# Exploring a minibinder's interface with a SnoaL-like protein

The target is a SnoaL-like domain-containing protein from Saccharomycetales.

Target sequence: MTKYSPTITSSLKKFITDFYLTSDVAPPAALTETRDPYLNFFTEDAPLIMGSTRVKGHNEIIELRKGMWKVVTKRHHVVENVASVEDNNTLLINGYVDYTLINGKSITSEWAARMHLTKDLKMEFYQVYLDPSLTAKALAED

Starting minibinder: SNAEIARLEIKIAVLEYKIQMIQLEINQLKRELKESSGDDRPEIIKAIRMLRKLKKELREKLREAEEELREAERAAQ

Here is the predicted structure of the unmutated complex.
Amino acid sequence: MTKYSPTITSSLKKFITDFYLTSDVAPPAALTETRDPYLNFFTEDAPLIMGSTRVKGHNEIIELRKGMWKVVTKRHHVVENVASVEDNNTLLINGYVDYTLINGKSITSEWAARMHLTKDLKMEFYQVYLDPSLTAKALAED
Amino acid sequence: SNAEIARLEIKIAVLEYKIQMIQLEINQLKRELKESSGDDRPEIIKAIRMLRKLKKELREKLREAEEELREAERAAQ
Repeated sequence: MTKYSPTITSSLKKFITDFYLTSDVAPPAALTETRDPYLNFFTEDAPLIMGSTRVKGHNEIIELRKGMWKVVTKRHHVVENVASVEDNNTLLINGYVDYTLINGKSITSEWAARMHLTKDLKMEFYQVYLDPSLTAKALAED
Repeated sequence: SNAEIARLEIKIAVLEYKIQMIQLEINQLKRELKESSGDDRPEIIKAIRMLRKLKKELREKLREAEEELREAERAAQ
């Protein structure tokens, strides 16, 4: 069960829940006209930092997301703690993600994150700290 | 065989992933170059060139793997 700082509102809890559920779903197929709902969680020019990979804006965010899904077949995020720093505009989060790779191997990656949120509940900044070598090592095995 | 097709499909996916990550790194370095002062620019330019060369090499390997996959698919018919 995810633990939240006392000041975190129900709407922000829903935002967090919806974001990580959406993160666990692959982008829409290229042949559909459906825009990826993952992008709705970010401001247009938001930086996103995933380990050492740094991208900025919706175009690059979707390219990073598509890239990651080339080697992953299943993802399941577990959010453990969500702490508010400044009246819910800055969040510190930790959790883990279980995923299956295209070679059939499963790994668990622990992560922590920083979010900066607008009043309209969009990430204007998202940084994830994780060990990028876990995926590289698992894919290098037969 | 089906095992060879699966192996090649994984190889192709891994190559596509690596190429995509390199492109994102190039994009970040280009932003850093645009914002840089004079002393840092030569090293940033050198890094971009090295990544472009690696990207080209990986794209060549990708084309080779894609051809191998087409051959394996024809052999399995």

All structures and binding changes here come from a model's assessment of each variant's interface, not from measurements.

## The first helix and the target's surface

Q: What does proline in place of Ile10 do to the binder's first helix?

A: It is predicted to be damaging, so the starting design remains the template, the best design so far on which each round builds. Ile10 rests against the target's loop residues Ile102 and Asn103, while proline reaches only Ile102. Proline also lacks the backbone hydrogen bond donor a helix uses, which may add to the cost.

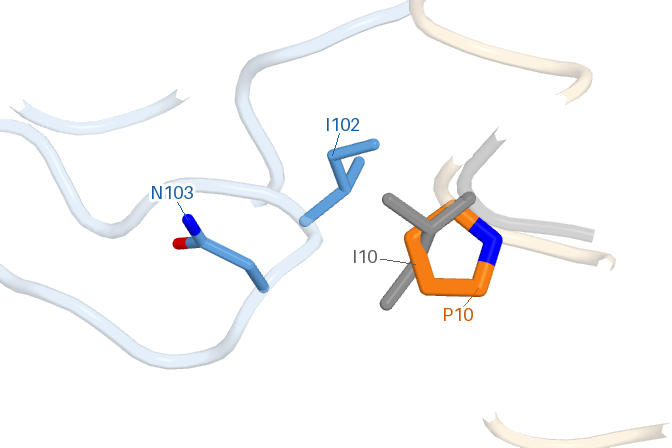
Proline (orange) in place of Ile10 (gray), with the target's Ile102 and Asn103 in blue. In every panel, a dashed line is a polar contact in that particular model; the text follows the consensus of the predictions, so the two can differ.

Q: What about leucine in place of Val14, with glutamates in place of the second helix's Asp39 and Asp40?

A: This variant scores below the template. Val14 grazes the target's Val71 and Leu139, and leucine settles against Leu139. Positions 39 and 40 have no lasting target contact before or after, so the contacts leave the decline unexplained.

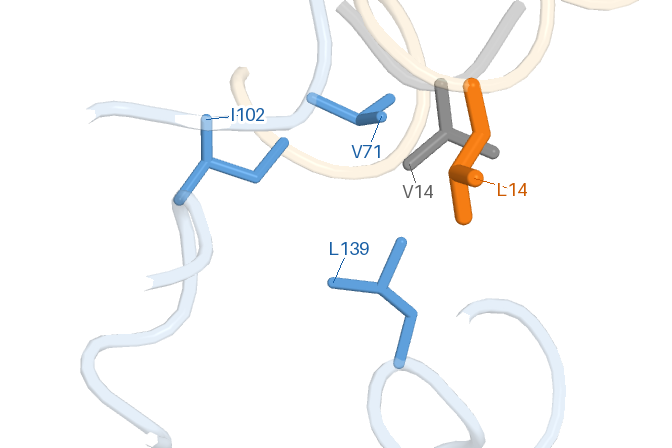
Leucine in place of Val14, near the target's Val71, Ile102 and Leu139.

Q: How does the first helix fare with glutamate in place of Tyr17, glutamine in place of Leu24 and tyrosine in place of Arg31?

A: The design is expected to be a far weaker binder, and the model cannot place it reliably. In the template, Tyr17 lies on the target's Gly67, Met68 and Val71, and Leu24 on its Val55, Glu63 and Leu64. Arg31 forms a salt bridge with target Glu60 and a hydrogen bond to the backbone of target Arg54. Disturbing any of these could be responsible.

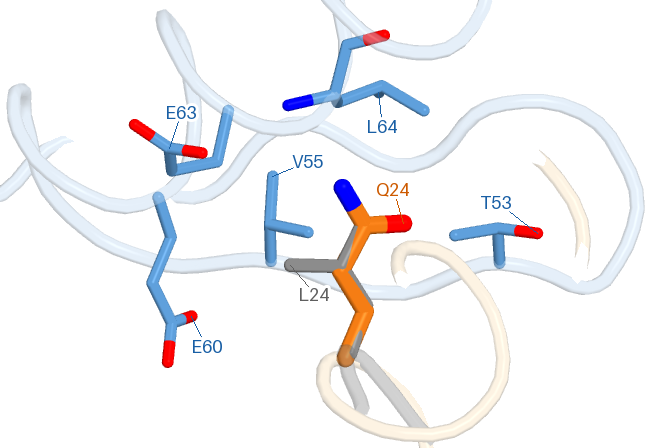
Glutamine in place of Leu24, overlaid on the template's pose beside target Val55, Glu63 and Leu64.

Q: Does arginine in place of Glu9 matter?

A: It is predicted to be tolerated, scoring about level, and the template stays. Neither side chain at this first-helix position steadily touches the target, probably why reversing the charge does so little.

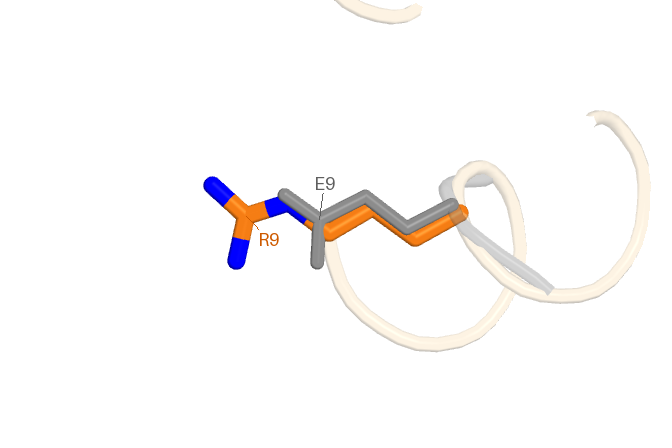
Arginine in place of Glu9, with no target residue close enough to draw.

Q: What happens with tyrosine in place of Leu24?

A: Predicted binding is much weaker, with no dependable bound arrangement. The larger ring may fit poorly where leucine meets the target's nonpolar Val55 and Leu64.

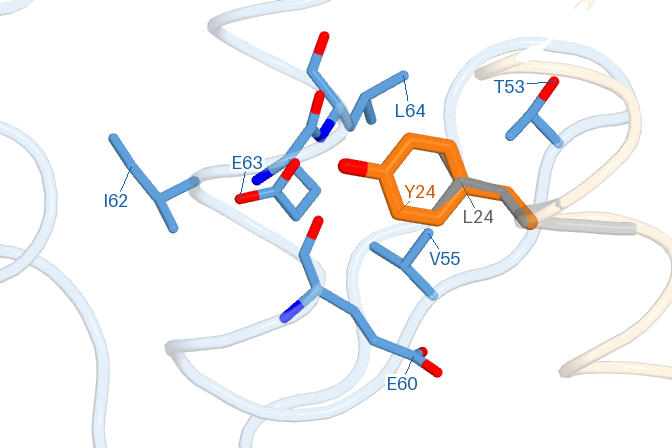
Tyrosine in place of Leu24, overlaid on the template's pose near target Val55 and Leu64.

## The second helix

Q: What does leucine in place of Glu57 change?

A: Predicted binding is essentially unchanged, and the replacement is not kept. Neither residue engages the target, so the added nonpolar surface apparently has no partner.

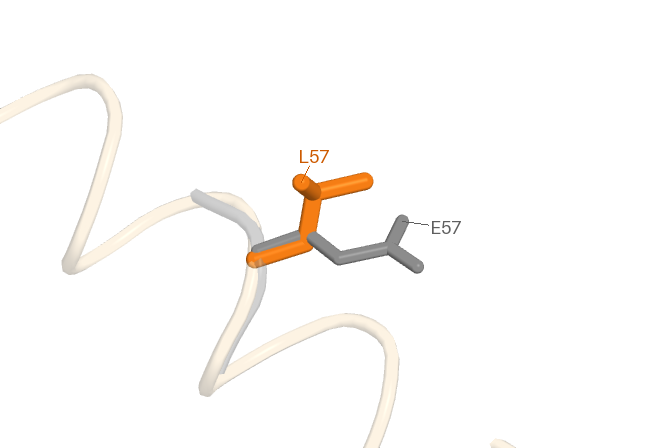
Leucine in place of Glu57, with no target residue within drawing range.

## Around the target's Val55, Glu60 and Gly67

Q: How does asparagine in place of Leu24 fare?

A: It scores far below the template, and its position on the target is uncertain. A short, polar amide is probably a poor substitute for leucine against the target's Val55 and Leu64.

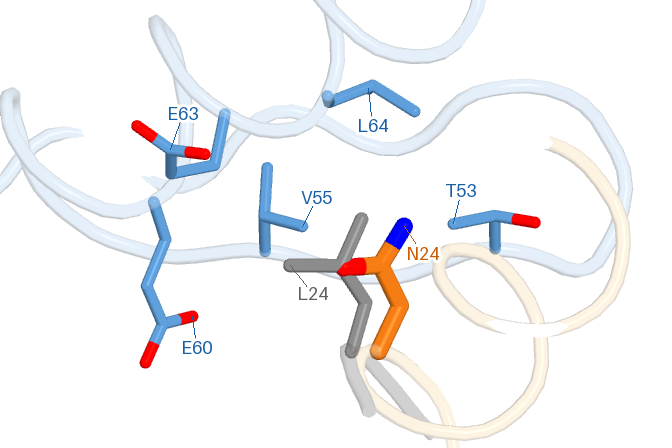
Asparagine in place of Leu24, beside target Val55, Glu63 and Leu64.

Q: What if tyrosine in place of Leu24 comes with threonine in place of Ile10 and asparagine in place of Gln28?

A: The combination is predicted to bind more weakly than the template. Thr10 keeps the loop contacts. Tyr24 meets target Thr53, Val55 and Leu64, hydrogen bonding to Leu64's backbone, while position 28 trades contact with target Arg54 for a hydrogen bond to the backbone of target Ser52.

Elsewhere, binder Tyr17 leaves target Gly67 and gains Thr135 and Leu139. Binder Gln20 loses its hydrogen bond to target Glu63, binder Met21 loses target Leu64, and binder Arg31 nears the like-charged target Arg54. Tyrosine seems to be accommodated in a rearranged interface, though no single replacement can be blamed.

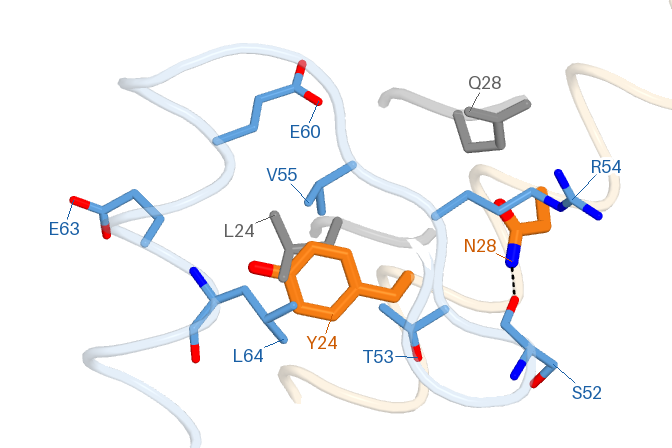
Tyrosine in place of Leu24 and asparagine in place of Gln28, with target Ser52, Arg54, Val55 and Leu64.

Q: What follows from isoleucine in place of Val14, serine in place of Tyr17 and isoleucine in place of Arg31?

A: The set is predicted to be very damaging, leaving no trustworthy pose. Serine is probably too small to cover the target helix around Gly67, and isoleucine cannot form a salt bridge with target Glu60. This round does not separate the effects.

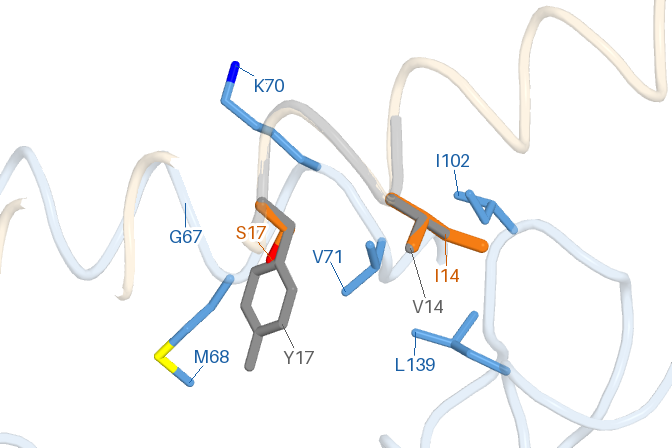
Serine in place of Tyr17 and isoleucine in place of Val14, overlaid on the template's pose near target Gly67, Val71 and Leu139.

Q: What does tyrosine in place of Arg31 do alone?

A: It scores far below the template, without a reliable docking. This replacement suffices for a large loss, plausibly because it removes the positive charge facing target Glu60.

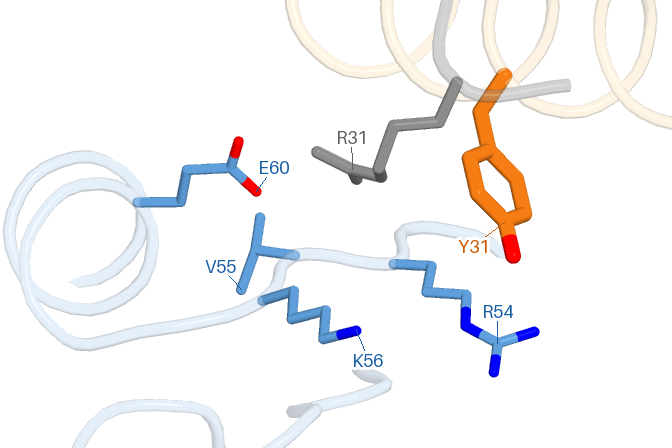
Tyrosine in place of Arg31, near target Arg54 and Glu60.

Q: And glutamine in place of Arg31?

A: It too is expected to be a much weaker binder, with uncertain placement. Glutamine is flexible and can hydrogen bond, but it is shorter and neutral, suggesting that polarity alone cannot substitute for arginine's charge and reach.

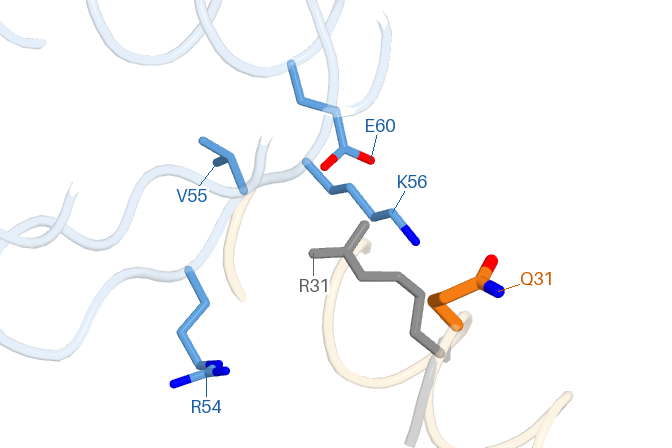
Glutamine in place of Arg31, near target Arg54 and Glu60.

Q: How about phenylalanine in place of Ile10, isoleucine in place of Tyr17 and histidine in place of Leu24?

A: This variant scores below the template, and the model is unsure where it sits. Losing the broad ring at 17 or adding a polar ring at 24 could hurt, but the individual contributions are unknown.

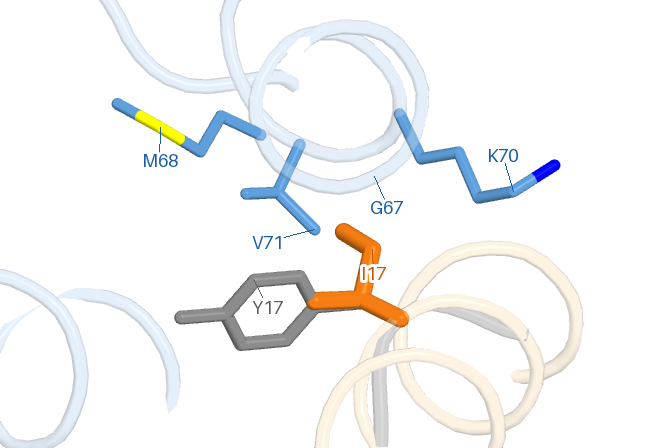
Isoleucine in place of Tyr17, overlaid on the template's pose by target Gly67, Met68 and Val71.

## The ends of the contact helix

Q: What comes of arginine in place of Ala6, with glutamines in place of Ala47 and Glu68?

A: The trio is predicted to be advantageous, and all three enter the template. Ala6 has no steady target contact, whereas the longer arginine hydrogen bonds to the backbone of target Ile102. Positions 47 and 68, on the second helix, stay out of contact. Arg6 is the likeliest contributor, but it is not tested alone.

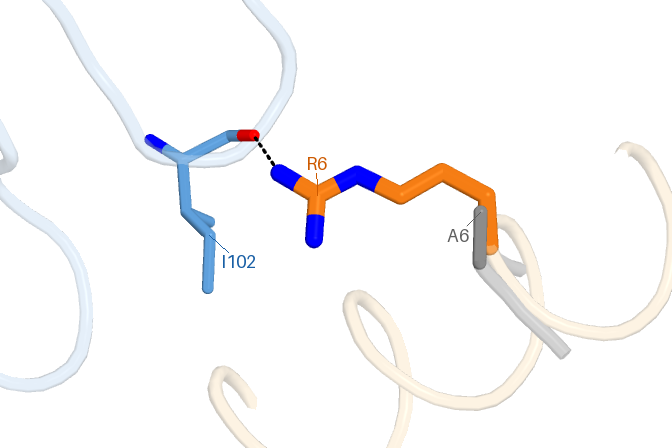
Arginine in place of Ala6, with target Ile102.

Q: What about leucine in place of Lys11, aspartate in place of Asn27 and lysine in place of Arg31?

A: The result scores far below the new template and has no settled pose. In that template, Lys11 makes no lasting contact, Asn27 brushes target Glu60, and Arg31 pairs with Glu60 while leaning on target Lys56. Aspartate may repel Glu60, and lysine may keep arginine's charge without matching its geometry.

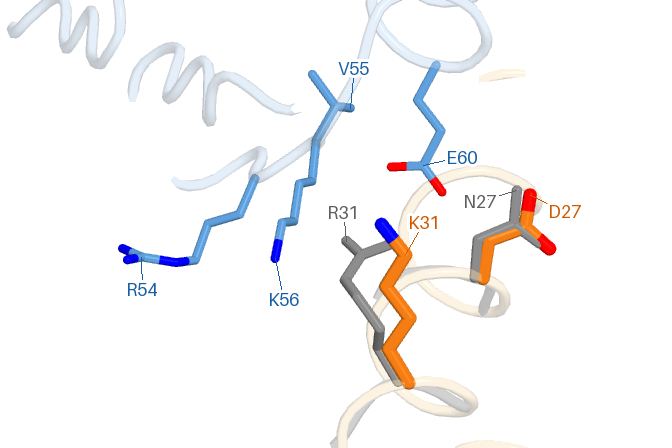
Lysine in place of Arg31 and aspartate in place of Asn27, overlaid on the template's pose near target Lys56 and Glu60.

Q: What does glutamate in place of Gln28 do?

A: The variant is predicted to bind more tightly and becomes the template. Both side chains lie against Arg54 on a target strand. A negative charge beside that arginine plausibly helps, although no salt bridge appears.

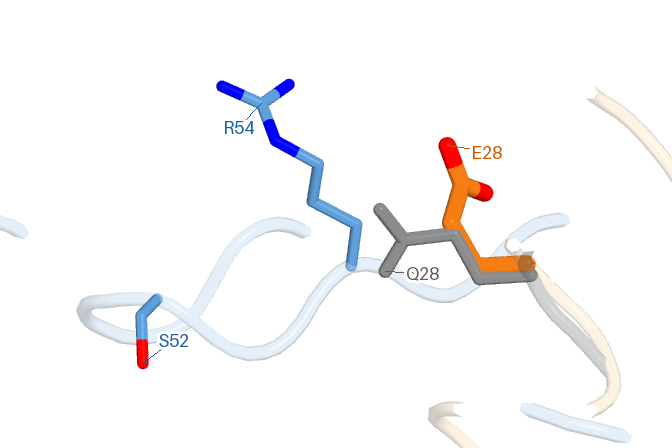
Glutamate in place of Gln28, with target Ser52 and Arg54.

## The middle of the contact helix

Q: How does tryptophan in place of Leu24 fare?

A: It is predicted to be very damaging. Tryptophan keeps leucine's current target neighbors, Val55, Glu60, Glu63 and Leu64, and adds Thr53. However, binder Glu16 loses target Lys70, and binder Tyr17 exchanges target Gly67 and Met68 for Thr135 and Leu139. The bulky ring seems to gain local contact by shifting the rest of the helix.

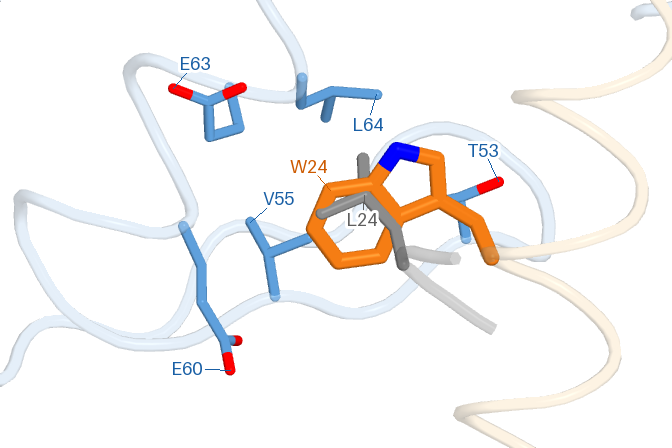
Tryptophan in place of Leu24, among target Thr53, Val55 and Leu64.

Q: What happens with isoleucine in place of Gln20?

A: This variant is expected to be a stronger binder and is carried forward. Position 20 gives up its hydrogen bond to target Glu63, stays against Gly67 and gains Lys70. Binder Met21 also leaves target Gly67 and picks up Thr53. Nonpolar packing over glycine and lysine's carbon chain may be worth more than a hydrogen bond that competes with water.

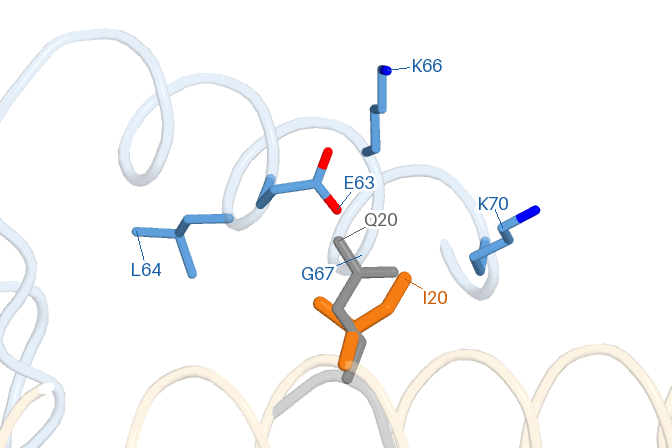
Isoleucine in place of Gln20, with target Glu63, Gly67 and Lys70.

## The whole interface

The best design carries the replacements Arg6, Ile20, Glu28, Gln47 and Gln68. It scores far above the start, and its interface is predicted with confidence.

Final sequence: SNAEIRRLEIKIAVLEYKIIMIQLEINELKRELKESSGDDRPEIIKQIRMLRKLKKELREKLREAEEQLREAERAAQ

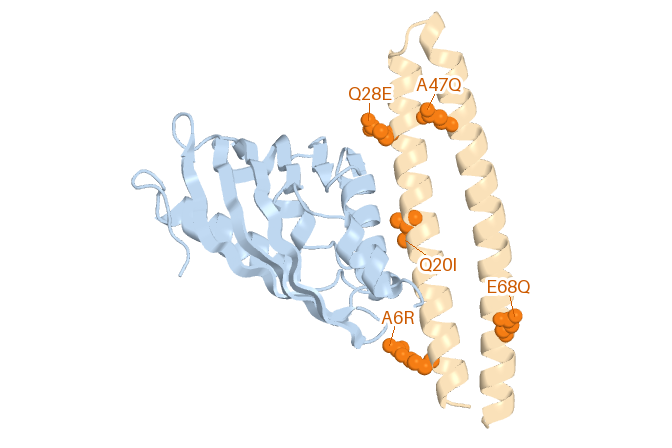
The final complex, with the target pale blue, the binder pale orange and side chains that differ from the start as orange spheres.

For this target, the predictions favor a contact helix with a largely nonpolar middle. Binder Tyr17 and Ile20 cover the target helix around Gly67, while Met21 and Leu24 meet target Leu64 and the neighboring strand. Leucine is preferred at 24 over both larger rings and a small polar amide. The case for an aromatic residue at 17 rests only on combined replacements.

At the ends, the predictions favor complementary polar groups: binder Arg31 and Asn27 facing target Glu60, and an acidic residue at 28 beside target Arg54. The target's Ile102 loop suits nonpolar Ile10 and probably a long hydrogen bond donor at 6. The predictions argue against proline at 10, replacing Arg31, and added bulk that gains contact in one place while displacing it elsewhere.